Antibody Fv substitutions against Trypanosoma brucei brucei ribosomal protein eS12

The starting Fv covered a mixed surface on small ribosomal subunit protein eS12: an acidic loop and helix near the N-terminus, a neighbouring strand with hydrophobic side chains, and the C-terminal helix. All structures and changes in binding were computed, and none was measured.

Target: AEETSLVADKVPEPAVIDAVADAMPDSLEDALRIVLMKARETNGLICGLSEVTRALDRRTAHLCVLADDCEDEEYKKLVTALAKQNNIDLVSMDEREKLAQWAGLTRMAADGSVRKTLKCSCLAVRDFGERTKALDYLLSQLQ

Starting design: VH: QITLKESGPTLVKPTQTLTLTCTFSGFSLSDSGMGVSWIRQPPGKALEWLALIFGAGLKQNNPSLKSRLTVTKDTSKNQVVLTMTNMDPVDTATYYCARAYGFRRFDYWGQGTLVTVSS VL: DIQMTQSPSSLSTSVGDRVTITCRASQGDDKFLAWYQQKPGKAPKLLIYEASSLQSGVASRFSGSGSGTDFTFTISSLQPEDVATYFCQQSLNGPFTFGQGTKLEIK

This is the structural model for those sequences.
Amino acid sequence: AEETSLVADKVPEPAVIDAVADAMPDSLEDALRIVLMKARETNGLICGLSEVTRALDRRTAHLCVLADDCEDEEYKKLVTALAKQNNIDLVSMDEREKLAQWAGLTRMAADGSVRKTLKCSCLAVRDFGERTKALDYLLSQLQ
Amino acid sequence: QITLKESGPTLVKPTQTLTLTCTFSGFSLSDSGMGVSWIRQPPGKALEWLALIFGAGLKQNNPSLKSRLTVTKDTSKNQVVLTMTNMDPVDTATYYCARAYGFRRFDYWGQGTLVTVSS
Amino acid sequence: DIQMTQSPSSLSTSVGDRVTITCRASQGDDKFLAWYQQKPGKAPKLLIYEASSLQSGVASRFSGSGSGTDFTFTISSLQPEDVATYFCQQSLNGPFTFGQGTKLEIK
């Protein structure tokens, strides 16, 4: 969007519309949030330790996100080892609830308020969906 | 008022592990976009970024220091802890913690603590 | 890693003079560059972020410009309290590297 403006004639650029435009993220958190949002749009997210473990083992996952407050230490060790063994990027977060919110695992009330947030201890991305500056940035910072 | 303060030992022997604590007030790591960064400055030399941790627990370490660095946080205590293993005399520096507002600016800094590594 | 090269390494000038310091990035850096002031024995203080945005509480005589690889920091009229070392820092990609500094003195 903002990188390729050679066709931008007299059309005003409303700042609000570009809220979903492809912009450089301002933090690693911002980058990850956007990447997960885009992957969700194409059903590219895999949730749950068992499902994630299979995706890592079969190398169908390209990124794994693990919540540190997952109570099952043996599964955390397994996911970490599988990601490392298969050269899949692994990102740690503190809270399952926040990971679930970023993955869109929330139930919304009719007025737009959050009614319930499901917990997600581990998440894998099999399909990033749209290539974005956030994705490129995230992957460059995980090396 | 936003303040940060570094605490820990000022003298460390080679091969020992350094542990520094950053205690801050006036903001919380729960606040959107907030992080804490560690930066050091050897006497008379340039600043060197060491590590960054955000409220969600996402971390970044300077790759030139490999696995020597561990950064952790305790959001309820407003503390961030840096652990640096296998200290060497070249690691002698003033160590700062700073509030990171995203990647773009380290806007409030502690006073720094000089750590000397010598036999 | 993006390396930051400052010029000059030191500068001696008179109160009231215009001061210009440059910083060159080894790779394109968009606008993600910050400038810091450090007085002897003190922690750095952020002056400019995103190349040209003035940090809150910083005097308007400080300014910055540039994008890509070439960045400029300016003090429009040097004051006695501006004696310090000035550093640029790229804030695009980790590791977030600093320039080697420019020591500013008054004649």

Numbering runs sequentially along each chain, not by an antibody scheme. Binder residues are marked heavy or light, and unmarked residues are the target's.

1. The first mutant combined heavy G55S/F103I/F106L with light P95L. Heavy F103, in CDR-H3, had lain against D26, S27, L28 and Y137, and heavy G55 had grazed E29 and D94; the others had no steady contact. These substitutions produced weaker predicted binding. Heavy S55 hydrogen-bonded to E29, but heavy I103 kept only L28 and lost a backbone bond to D26, possibly the greater cost.

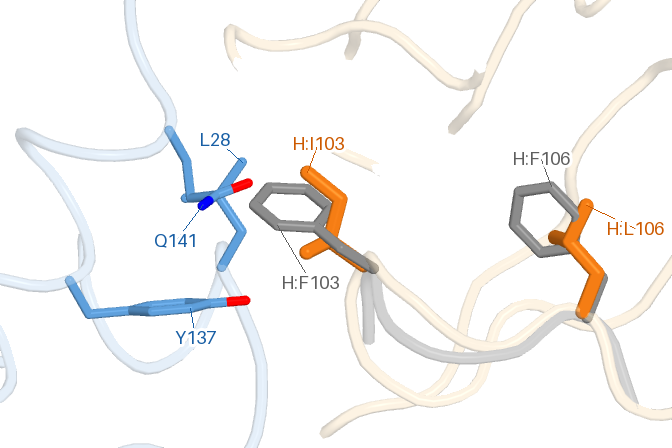
Heavy F103I/F106L near L28, Y137 and Q141, with the old binder overlaid on the new pose, old side chains gray, new ones orange and target residues blue. The close-ups each come from a single predicted structure, whose polar contacts are dashed; the text goes by what most predictions agree on, which may be fewer bonds.

2. Heavy F54Y/F103H was paired with light L92G/N93K. Besides heavy F103, this replaced heavy F54, resting on S27 and E29, and CDR-L3 residues hydrogen-bonded to Y137 and Q141. Compared with the start, the mutant showed a loss of predicted affinity. Both new heavy-chain rings bonded to target backbone, but the light-chain bonds disappeared, which may have loosened the hold on the C-terminal helix.

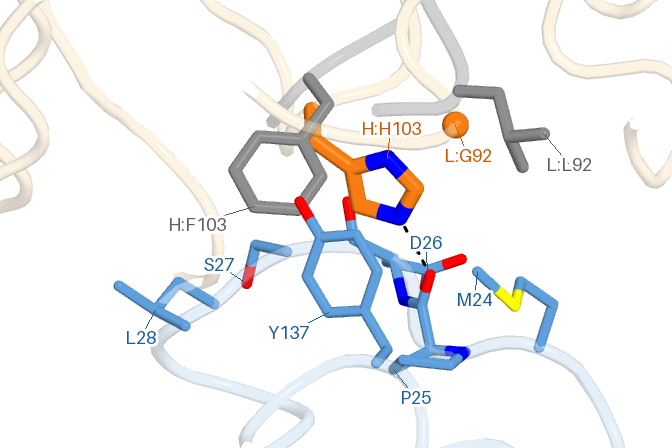
Heavy F103H and light L92G with M24 through L28 and Y137.

3. Light F32R replaced the CDR-L1 ring that lay on M24. Predicted affinity turned out far lower. No reliable pose emerged, though a charged group plausibly made a poor partner for methionine.

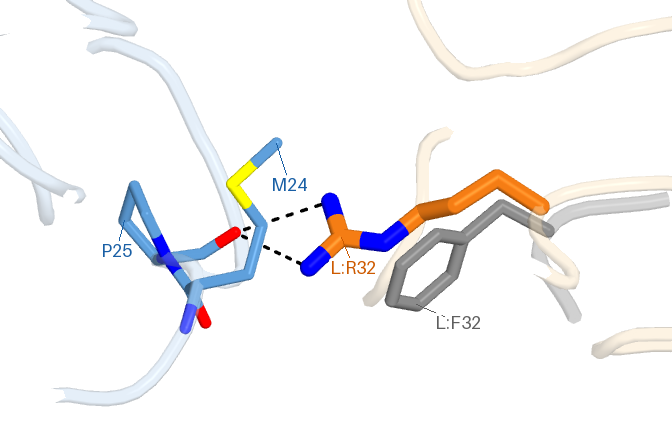
Light F32R beside M24 and P25.

4. Heavy G55W/A56E came with light N93S. In CDR-H2, heavy G55 had grazed the target and heavy A56 had contacted E29, D94 and W102; light N93 had bonded to Q141. The combination produced much weaker modelled binding. The pose was uncertain, but added bulk and negative charge beside E29 and D94 were plausible causes.

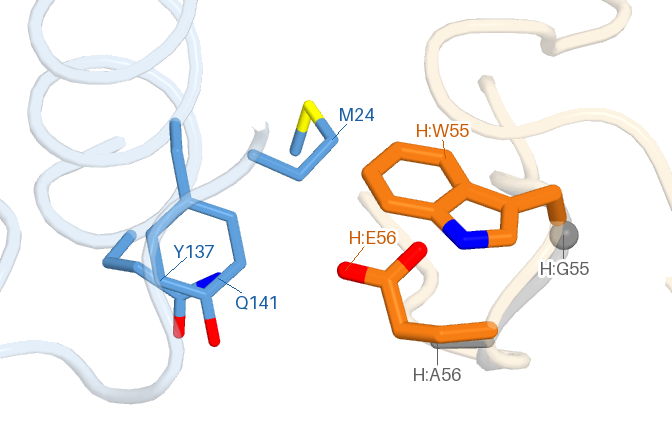
Heavy G55W/A56E with M24, Y137 and Q141, the old binder overlaid on the new pose.

5. Heavy F54R/F103K with light F96Y changed the rings covering D26 through E29 and another that brushed Y137. Against the starting design, this mutant showed a large loss of predicted affinity. It could not be placed reliably; positive charge apparently did not make up for the combined changes in packing.

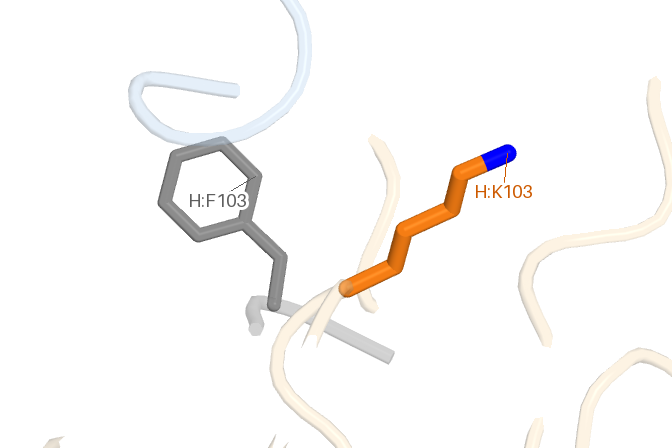
Heavy F103K, the old binder overlaid on the new pose, with no target residue near enough to draw.

6. Heavy F103R alone replaced the ring on D26, S27, L28 and Y137. Predicted affinity came out higher, and this became the best design so far. The pose shifted, leaving the arginine only grazing D26. Attraction to the acidic loop may have helped, but the contacts did not explain the gain.

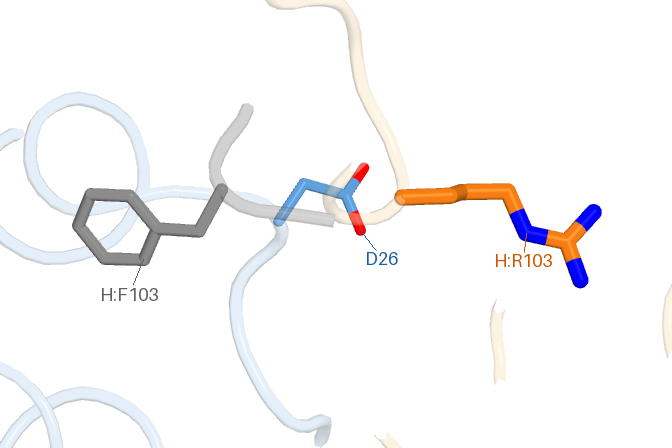
Heavy F103R near D26, the old binder overlaid on the new pose.

7. Heavy F54W/R103H was joined by light D29I. Heavy F54 now lay on S27, L28 and E29, heavy R103 grazed D26, and light D29 had no steady partner. The set produced tighter predicted binding and was carried forward. In another shifted pose, heavy W54 covered the same residues, while heavy H103 packed against and hydrogen-bonded to D26 and Y137. A polar ring may suit that junction, although no substitution was isolated.

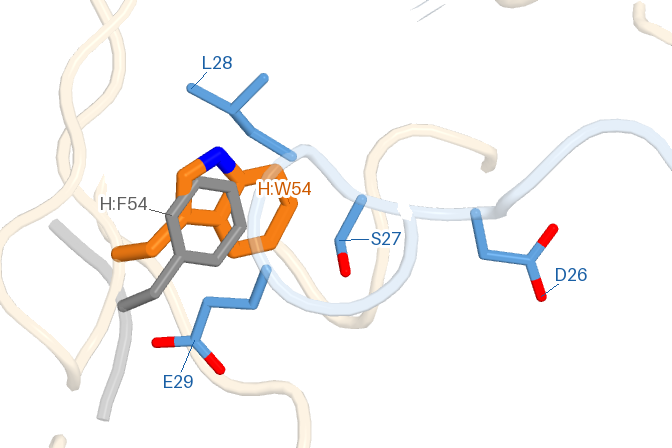
Heavy F54W with D26, S27, L28 and E29.

8. Heavy G33K added a side chain at a CDR-H1 position without steady contact. Relative to the best design so far, the mutant showed essentially no change in predicted affinity and was not kept. The lysine formed a salt bridge with D30 but approached R33, so attraction and repulsion may have cancelled.

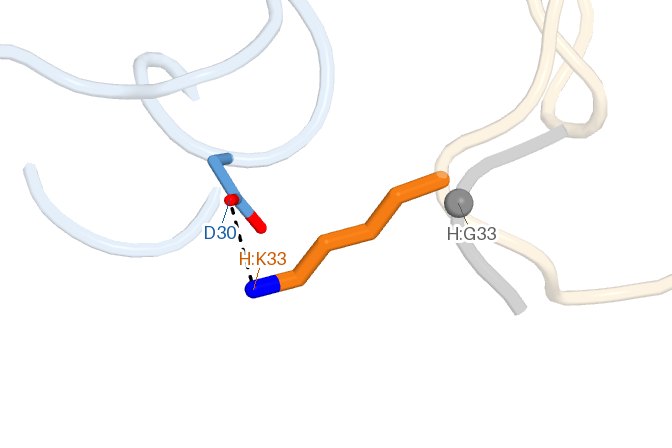
Heavy G33K beside D30.

9. Heavy G33K/A56F/R104P was combined with light L92G. Heavy G33 had been free, heavy A56 had contacted E29 and D94, heavy R104 had bonded to M24, P25 and D26, and light L92 had touched M24. Predicted affinity turned out slightly higher, and all four were kept. As the pose shifted, heavy F56 reached M93 and the backbone of light G92 bonded to S140. These contacts perhaps outweighed the D26 salt bridge lost with the arginine. Heavy K33 had no steady partner.

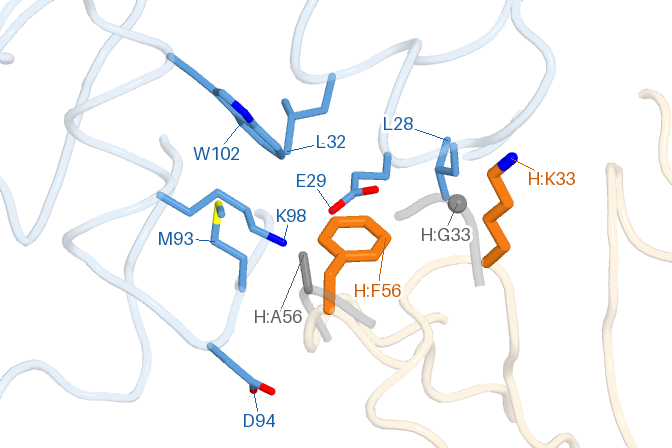
Heavy G33K/A56F with target residues including E29, M93 and D94.

10. Heavy D31T removed a CDR-H1 charge that had no lasting contact. It produced slightly weaker predicted binding and was dropped. The threonine also stayed free, while heavy S32 lost its bond to E29 and heavy K33 gained a salt bridge with D26. That exchange gave no clear explanation.

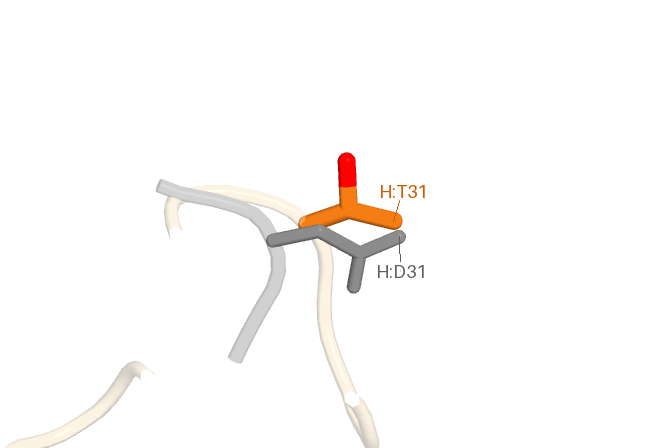
Heavy D31T, with no target residue near enough to draw.

11. Heavy G57K replaced a CDR-H2 glycine that skimmed D68, S92, M93 and D94. Compared with the best design so far, the mutant showed a large loss of predicted affinity. The lysine paired with D68, but heavy F56 left M93 and the framework residue heavy K73 lost its salt bridge with D94. A long side chain probably disturbed the loop's fit against the strand.

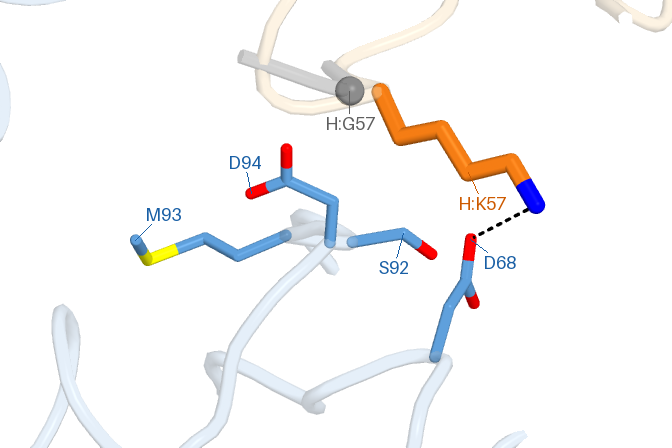
Heavy G57K with D68, S92, M93 and D94.

12. Heavy G55N changed a nearby glycine that only brushed D94. Computed affinity was about the same, so glycine stayed. The asparagine bonded to E29 as heavy S32 let go of it, and heavy K33 gained D26 as heavy F56 lost M93, suggesting an even trade.

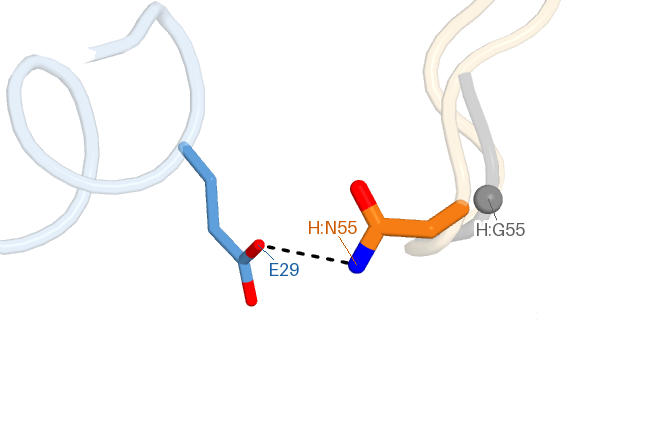
Heavy G55N beside E29.

13. Heavy W54F restored the original ring where tryptophan now made only glancing contact with L28. The substitution produced much weaker predicted binding and was rejected. No dependable pose remained. So light a contact could not explain this; the larger ring may have supported the shape of the binding loops.

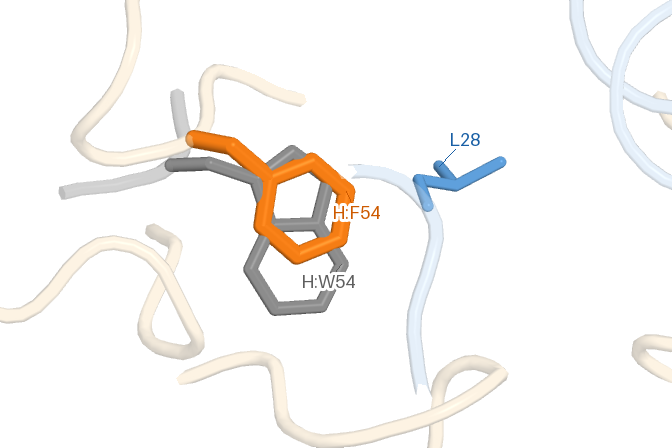
Heavy W54F beside L28.

14. Heavy W54F/H103F/P104R with light G92L restored four starting residues. Heavy H103 had contacted P25, D26 and Y137, light G92 had bonded to S140, and heavy W54 and heavy P104 had grazed L28 and Q141, respectively. Against the best design so far, the mutant showed a steep loss of predicted affinity. Its pose was unresolved, and removing the tryptophan could have been enough to cause the loss.

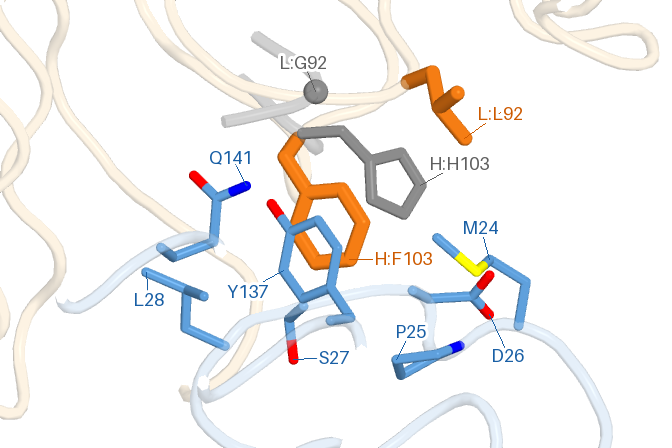
Heavy H103F and light G92L with M24 through L28, Y137 and Q141.

15. Light N93K altered a CDR-L3 residue lying loosely by S140 and Q141. Predicted affinity turned out practically unchanged, and asparagine was retained. The lysine was just as loosely engaged, so its charge apparently found no use.

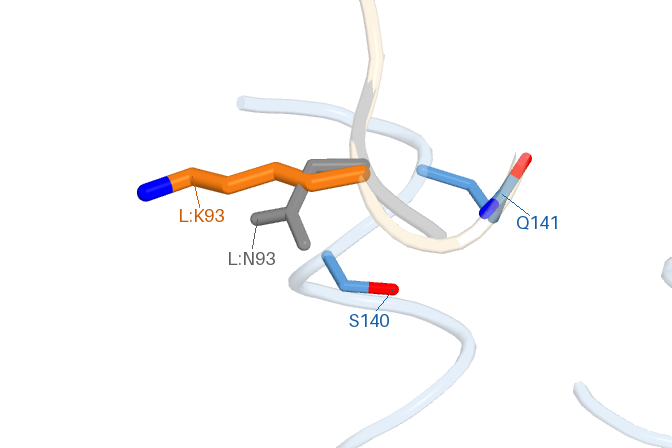
Light N93K near S140 and Q141.

16. Heavy S32K accompanied light F32I/N93Q. Heavy S32 had bonded to E29, light F32 had covered M24, and light N93 had brushed S140 and Q141. Together they left modelled binding about the same and were not adopted. The E29 bond went, but light I32 touched M24 and Y137, and light Q93 bonded to Q143. Isoleucine probably preserved the hydrophobic contact that methionine favors.

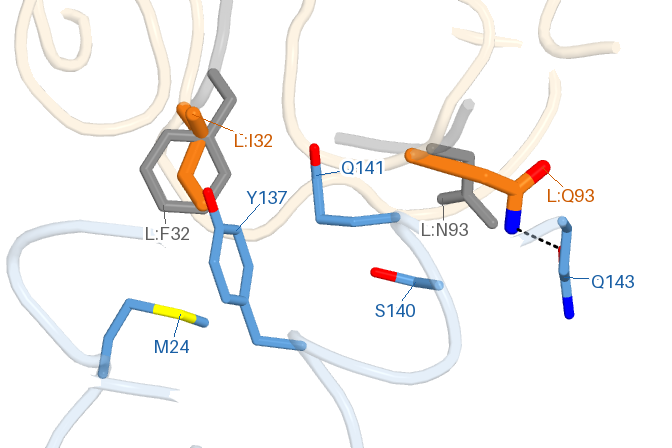
Light F32I/N93Q with M24, Y137, S140, Q141 and Q143.

17. Heavy H103P removed the imidazole that bonded to the P25 backbone and lay against D26 and Y137. Compared with the best design so far, the mutant showed no appreciable change in predicted affinity, and histidine stayed. Proline kept only Y137, but heavy W54 and heavy F56 settled onto L28, perhaps compensating.

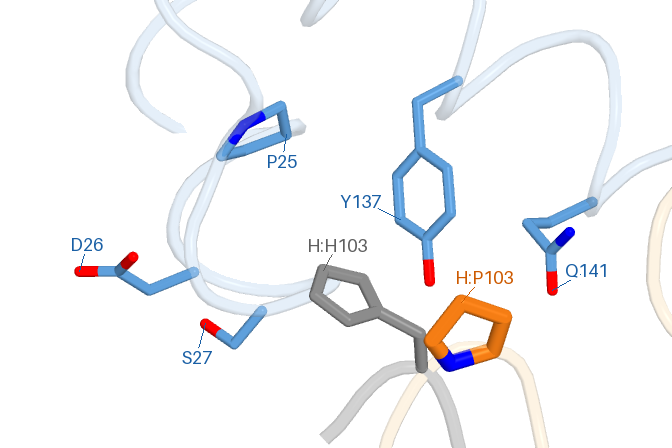
Heavy H103P with P25, D26, S27, Y137 and Q141.

18. Heavy F56K/H103N came with light G92N. Heavy F56 had rested on E29 and M93, heavy H103 had contacted P25, D26 and Y137, and light G92 had bonded to S140. Predicted affinity came out far lower, and the mutant was discarded. Both asparagines bonded to the C-terminal helix, but heavy K56 lost M93 and sat near K98. Lost packing and charge repulsion were likely contributors, though the lysine was not tested alone.

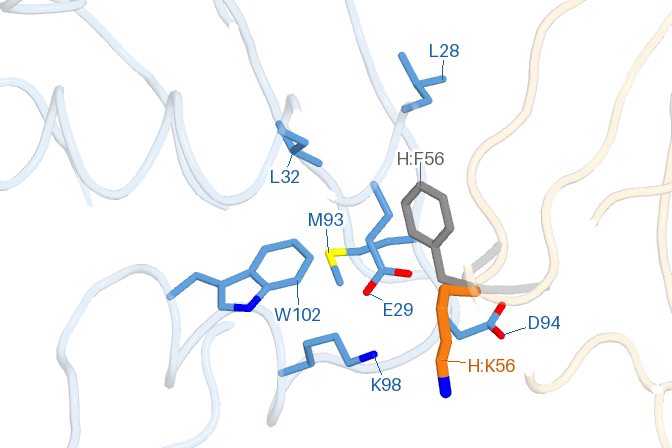
Heavy F56K with target residues including E29, M93, D94 and K98.

19. Heavy K59R/P104H was paired with light G94L. Heavy K59 had skimmed D68 and S92, heavy P104 had grazed Q141, and light G94 had shared a backbone bond with S140. The substitutions produced essentially unaltered predicted binding and were not kept. Heavy R59 formed a salt bridge with D68, heavy H104 bonded to Y137 and Q141, and light L94 lay along Q141 through Q143. The new polar contacts may only have repaid the cost of shedding water.

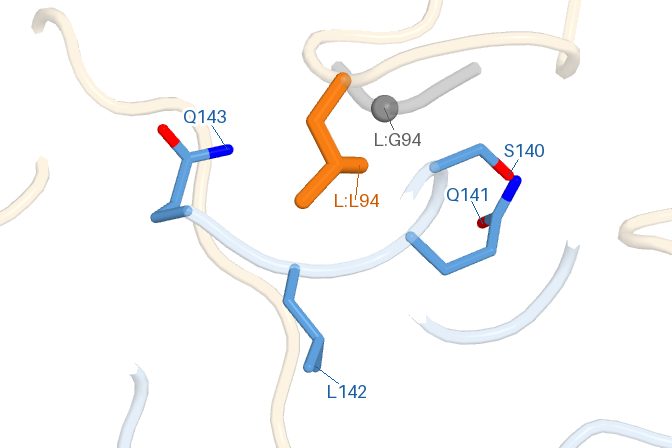
Light G94L with S140, Q141, L142 and Q143.

The best design overall was mutant 9, carrying heavy G33K/F54W/A56F/F103H/R104P and light D29I/L92G. It was predicted to bind far better than the start, with a confidently modelled interface.

Final design: VH: QITLKESGPTLVKPTQTLTLTCTFSGFSLSDSKMGVSWIRQPPGKALEWLALIWGFGLKQNNPSLKSRLTVTKDTSKNQVVLTMTNMDPVDTATYYCARAYGHPRFDYWGQGTLVTVSS VL: DIQMTQSPSSLSTSVGDRVTITCRASQGIDKFLAWYQQKPGKAPKLLIYEASSLQSGVASRFSGSGSGTDFTFTISSLQPEDVATYFCQQSGNGPFTFGQGTKLEIK

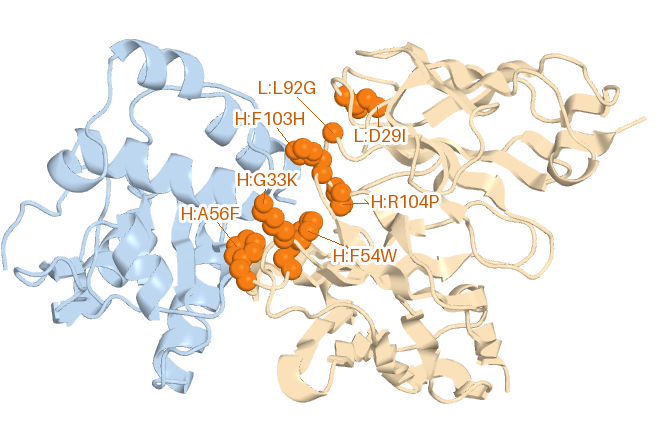
The whole final complex, with the target pale blue, the binder pale orange and side chains that differ from the start as orange spheres.

The predictions favored a CDR-H2 fitted closely against the target's strand: phenylalanine at heavy 56 on E29 and M93, leucine at heavy 58 on L28 and V91, backbone bonds to S92 and D94, and heavy K73 paired with D94. Single substitutions supported tryptophan over phenylalanine at heavy 54 and glycine over lysine at heavy 57, although both residues made little direct contact.

Elsewhere, they favored a hydrophobic side chain at light 32 for M24, and CDR-L3 backbone bonds to S140 and Q141, with latitude in the side chain at light 93. Heavy 103 lay between D26 and Y137, where histidine and proline served about equally in the final setting.

The predictions argued against charge at heavy 56, where both signs appeared in much poorer combinations, and against arginine at light 32. Despite the target's acidic patches, extra salt bridges did not reliably raise predicted affinity, and were best avoided where they displaced existing packing.